Client: The target is the chemotaxis sensor kinase CheA from Bradyrhizobium.

Target sequence: MDDLLREFLTESSESLDTVDNQLVQFEQDPNNAKILDNIFRLVHTIKGTCGFLGLPRLEALAHAGETLMGKFRDGMPVKAEAVTLILSSIDRIKEILARLGRPRPNPRATTAI

Starting minibinder: SEERVLRERELGDGDLYVALIEKSPGKYRLVIIVREDDEEFEFTVEIKSEDPGIVELLREFVEELQ

Folding the sequences together gives this model.
Amino acid sequence: MDDLLREFLTESSESLDTVDNQLVQFEQDPNNAKILDNIFRLVHTIKGTCGFLGLPRLEALAHAGETLMGKFRDGMPVKAEAVTLILSSIDRIKEILARLGRPRPNPRATTAI
Amino acid sequence: SEERVLRERELGDGDLYVALIEKSPGKYRLVIIVREDDEEFEFTVEIKSEDPGIVELLREFVEELQ
Repeated sequence: MDDLLREFLTESSESLDTVDNQLVQFEQDPNNAKILDNIFRLVHTIKGTCGFLGLPRLEALAHAGETLMGKFRDGMPVKAEAVTLILSSIDRIKEILARLGRPRPNPRATTAI
Repeated sequence: SEERVLRERELGDGDLYVALIEKSPGKYRLVIIVREDDEEFEFTVEIKSEDPGIVELLREFVEELQ
């Protein structure tokens, strides 16, 4: 399980880096279908990972981002600031997933059941 | 001038809290507090935009939380 999460975080970070590199182009062409689809897929994958790991609050946050990205993909006029919010939230979710995948400060108390 | 809460939601018995705050015209803050696996995480995102439609999109993001 920890290895699967680690692989996911590595792949998600590479996807996020790719999206970050495209942000200048995105500001010039915010309806670029390739960039929007890449962002949607990244958010969708993170949502699915949160659900698979049983993290419903993080899943809800990713879901809100996914829903808005889906509307942009489907033709709603894109606002770059909203996309930036979504990407910032996704990056924070990744950070939380990485922290939850580490040994807790007192793992014996948490895993006694 | 005083900050104004445009939208505020609390979900899951307080495990997810979100507030959209207007600091001044064109300057917004989104505060998200998540409690998961007995840990608490706080996110603050600052948004600067003169686009009059941005507030509705930010509200929509908050409303989609479930």

Consultant: The complexes are computer models, so all structures and binding outcomes are predicted rather than measured.

Client: Gain, loss or no change from the binder mutation F43P?

Consultant: A large predicted loss. On the binder's fourth strand, F43 rests against target L61, R92 and I96; with proline, no reliable binding pose emerges. Proline lacks both the aromatic ring and a backbone NH, so packing and strand structure probably suffer together.

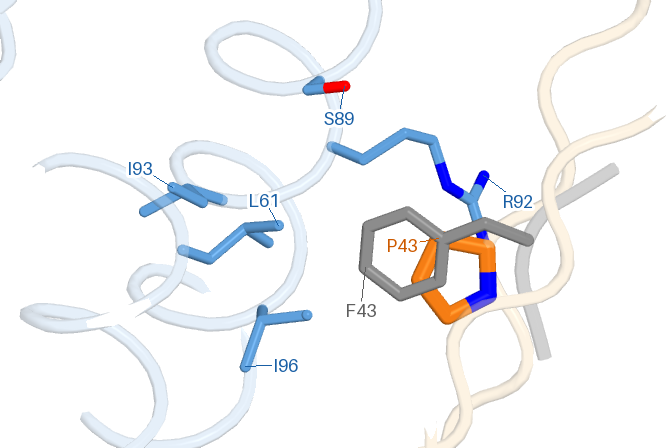
F43P beside target L61, S89, R92, I93 and I96, with the old side chain gray, the new one orange and target residues blue. In every panel, a dashed line is a polar contact in that particular model; the description keeps to bonds found in a majority of the models.

Client: Summarise the binding consequence of L30K.

Consultant: Sharply reduced predicted binding. This third-strand position touches target L85 with either side chain, but lysine likely pays for bringing charge into a greasy spot. Elsewhere, binder D15 loses a salt bridge to target R57, while binder E64 gains one to target K71.

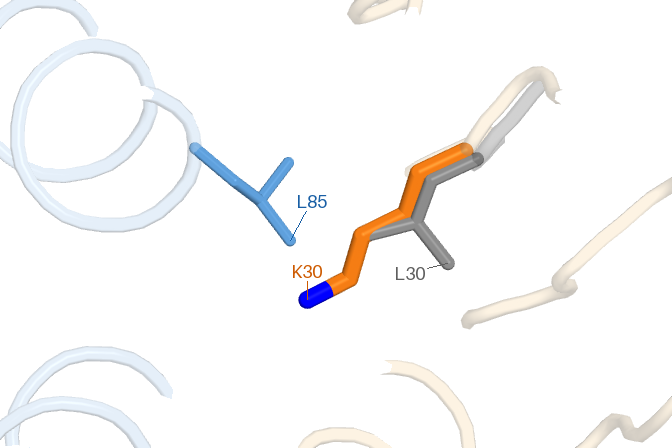
L30K beside target L85.

Client: Does L58R weaken binding?

Consultant: Yes, severely, in the prediction. L58, on the binder's helix, only grazes target L85, yet the arginine variant has no dependable pose. Perhaps leucine supports the binder's own core.

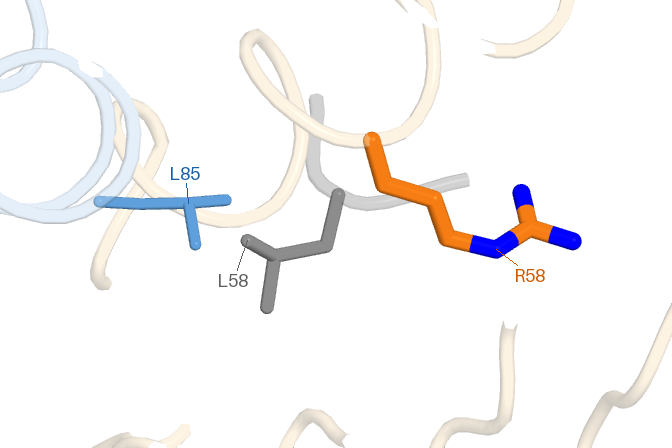
L58R, overlaid on the parent's pose, near target L85.

Client: Gain, loss or no change from L65W?

Consultant: A predicted loss. In the binder's terminal loop, tryptophan meets target L61 and A64 just as leucine does. The contacts don't explain the drop, though the ring may be too bulky.

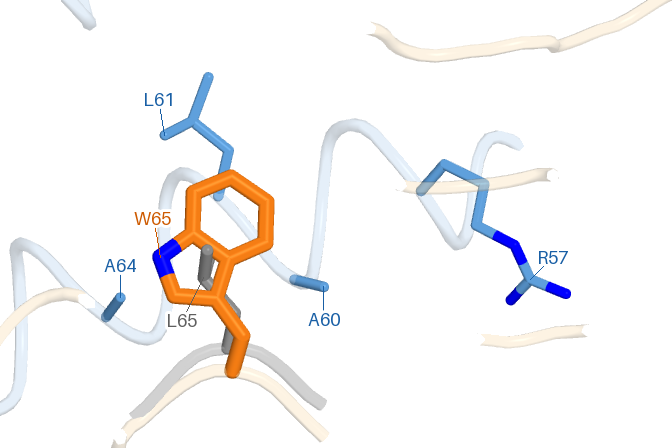
L65W with target R57, A60, L61 and A64.

Client: What is the binding consequence of L65V?

Consultant: Enhanced predicted binding, so this variant becomes the parent sequence. Valine touches target A60 instead of L61 and A64. Contacts with target R57 also shift, with binder L16 arriving as D15 loses its salt bridge and E36 lets go. Given the tryptophan result, a compact side chain seems to fit better.

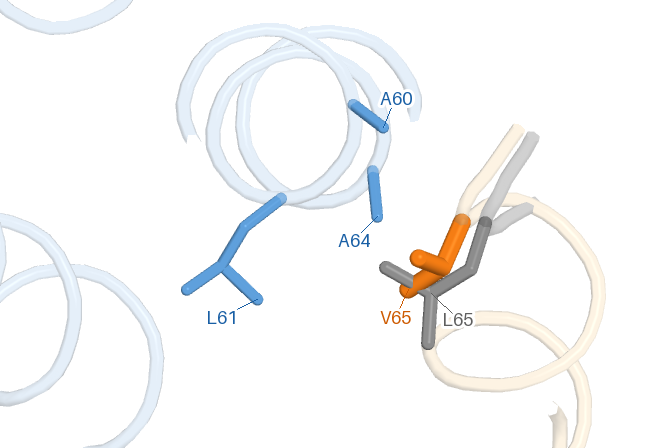
L65V with target A60, L61 and A64.

Client: Does S49R weaken binding?

Consultant: Yes, modelled binding falls steeply. The loop serine hydrogen-bonds to target E81, whereas arginine finds no lasting partner despite its complementary charge. It is probably too long for that close fit.

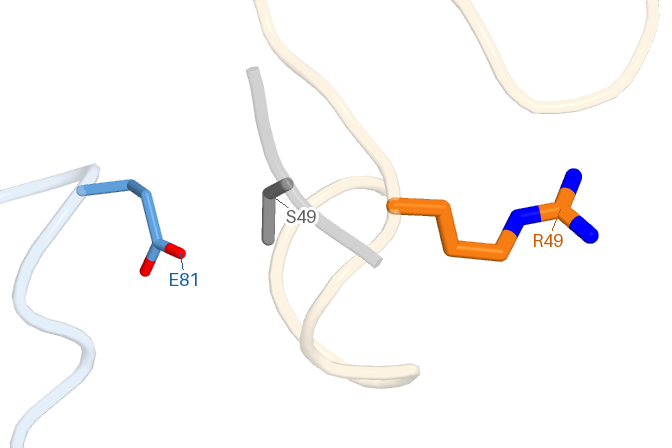
S49R beside target E81.

Client: Gain, loss or no change from E50D?

Consultant: Essentially no predicted change, so the parent sequence stays. Neither acid holds a contact with the target from this loop position, which may be why shortening it matters little.

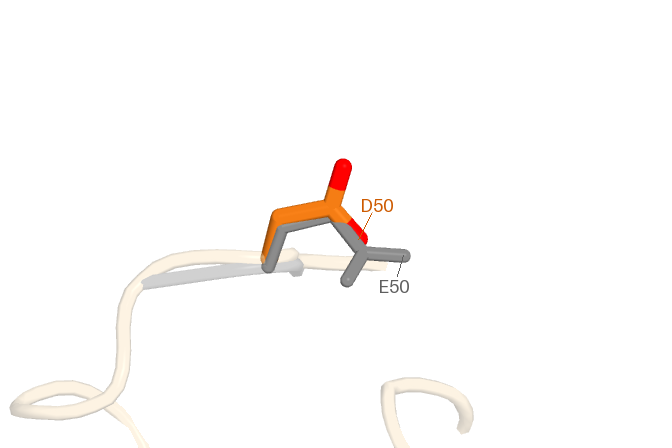
E50D, with no target residue near enough to show.

Client: Summarise the effect of E60D.

Consultant: Predicted binding is about unaltered. E60, on the binder's helix, forms a salt bridge with target K71 that the shorter aspartate loses. That pairing apparently adds little, as is common when water competes for the charges.

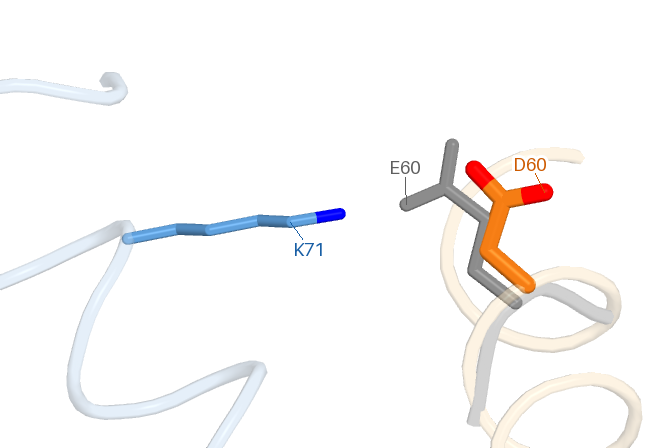
E60D near target K71.

Client: Does D37E weaken binding?

Consultant: No, it looks unaffected in the model. The loop aspartate skims target L100 and R104, and the longer glutamate settles against L100 without evident benefit.

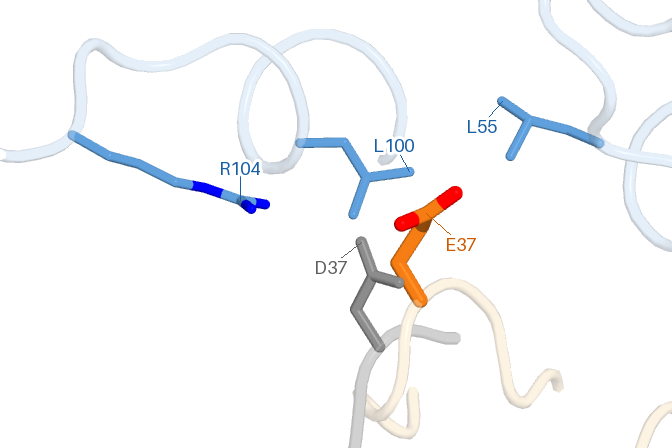
D37E with target L55, L100 and R104.

Client: Gain, loss or no change from I54F?

Consultant: A predicted gain, and the mutation joins L65V in the parent sequence. On the binder's helix, isoleucine touches target K79, while phenylalanine lies against E81 and A82. The broad ring plausibly covers the surface around that small alanine better. Farther away, binder E36 regains its hydrogen bond to the backbone of target R57.

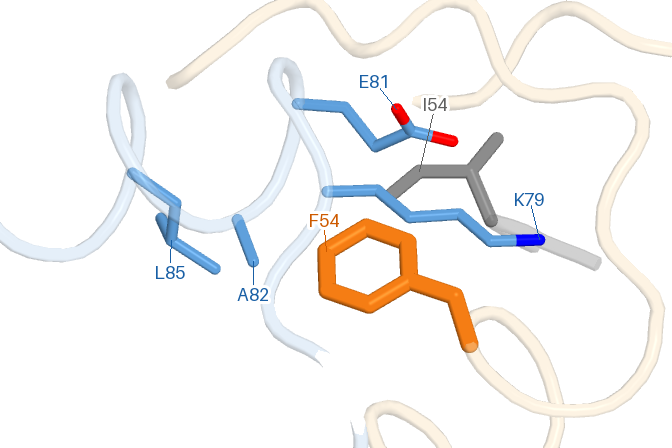
I54F with target K79, E81, A82 and L85.

Client: What does R35V mean for binding?

Consultant: Little difference is predicted. Arginine and valine alike only brush target R57 from the third strand, suggesting this side chain contributes little to the interface.

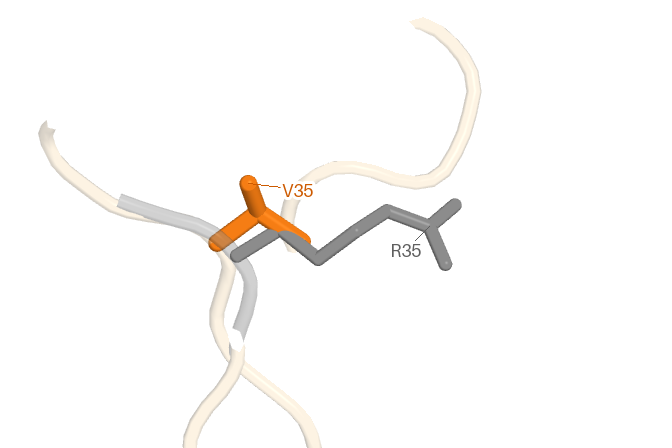
R35V, with no target residue close enough to draw.

Client: Does K48L weaken binding?

Consultant: No, computed binding holds about level. Either residue on the fourth strand scarcely reaches target E81. A salt bridge appears between binder D37 and target R104, but brings no clear advantage, and the parent sequence stays.

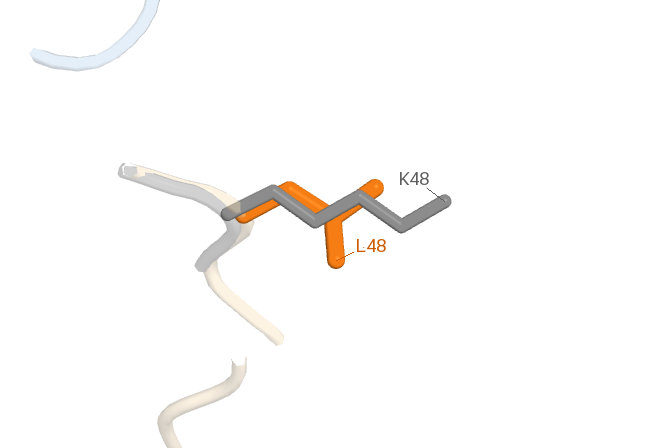
K48L, with no target residue in close range.

Client: Gain, loss or no change from F61W?

Consultant: A large predicted loss. From the binder's helix, F61 nestles against target A64, G65 and L68. Tryptophan adds a hydrogen bond to the A64 backbone but loses G65, and binder E64 slips off target A64. The larger ring probably fits poorly in the shallow space over alanine and glycine.

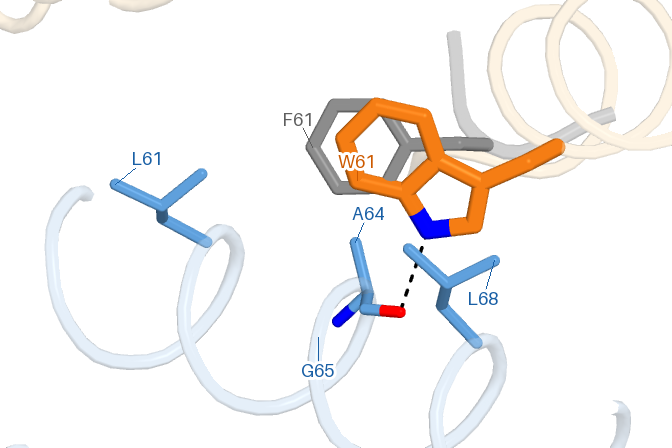
F61W with target L61, A64, G65 and L68.

Client: Summarise the binding consequence of F43Y.

Consultant: Greatly reduced predicted binding. In the current parent sequence, F43 sits among target L85, S88, S89 and R92. Tyrosine hydrogen-bonds to the side chain and backbone of S89 but gives up L85 and S88. Accommodating the hydroxyl seems to displace the ring, at a cost the new bonds cannot repay.

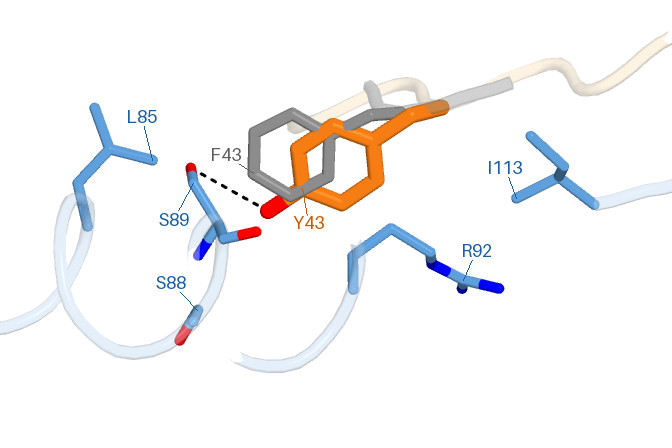
F43Y with target L85, S88, S89, R92 and I113.

Client: Does E50I weaken binding?

Consultant: No, it is expected to stay much the same. The loop glutamate now just grazes target E81, and isoleucine makes no persistent contact. As with E50D, the position appears tolerant, and the mutation is not kept.

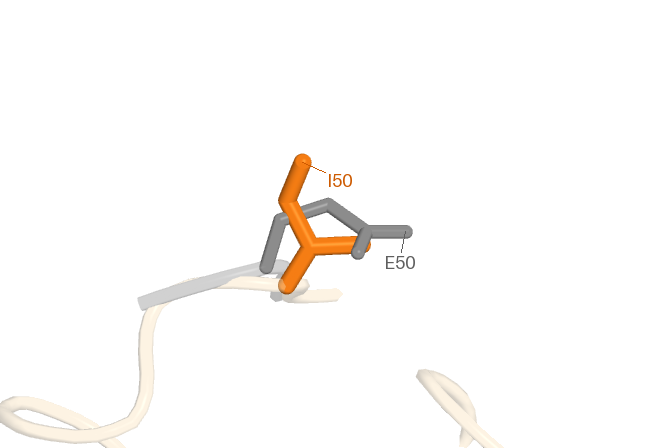
E50I, with no target residue near enough to draw.

Client: Gain, loss or no change from L30V?

Consultant: A large predicted loss. Valine contacts target L85, which leucine now hardly reaches, but binder L16 loses target L61 and binder E36 loses target R57. Taken with L30K, this suggests that leucine's shape and nonpolar character help position the binder's sheet.

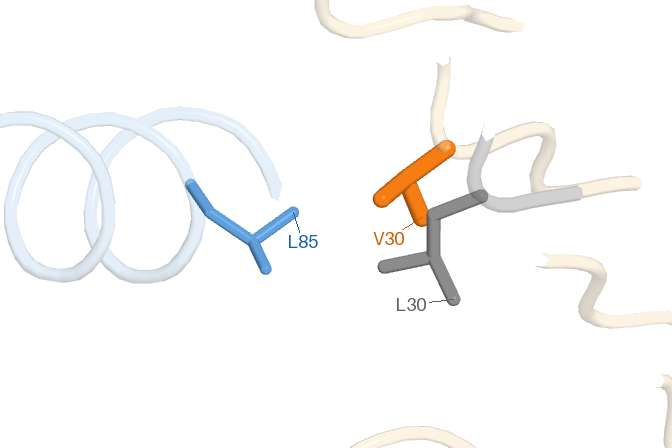
L30V beside target L85.

Client: Which design comes out best overall?

Consultant: The one carrying L65V and I54F, which is predicted to bind far better than the starting design and has a confidently modelled interface.

Its sequence: SEERVLRERELGDGDLYVALIEKSPGKYRLVIIVREDDEEFEFTVEIKSEDPGFVELLREFVEEVQ

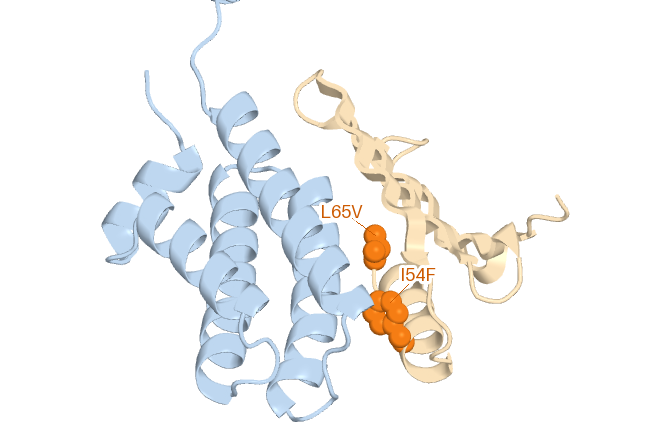
The final complex, with the target pale blue, the binder pale orange and the L65V and I54F side chains as orange spheres.

Client: What does this target want from a binder?

Consultant: The predictions favor closely fitted nonpolar side chains along the target's helices. That means phenylalanine at binder position 43 against target L85, S88, S89 and R92, at 61 over target A64, G65 and L68, and at 54 against target E81 and A82. They also favor compact valine at binder position 65, which ends up against target L61, and serine at 49 to hydrogen-bond with target E81.

Binder F41 and L57 add packing, and binder E36 bonds to the backbone of target R57 and L58, though no variant tests those positions. The mutations at binder positions 35, 37, 48, 50 and 60 make little difference.

The models argue against replacing the binder's leucines at 30 and 58 with positive charges, shortening L30, or putting proline at 43 or arginine at 49. They also disfavor tryptophan at 61 or 65 and tyrosine at 43: at the two phenylalanine sites, a good fit appears to matter more than an added hydrogen bond.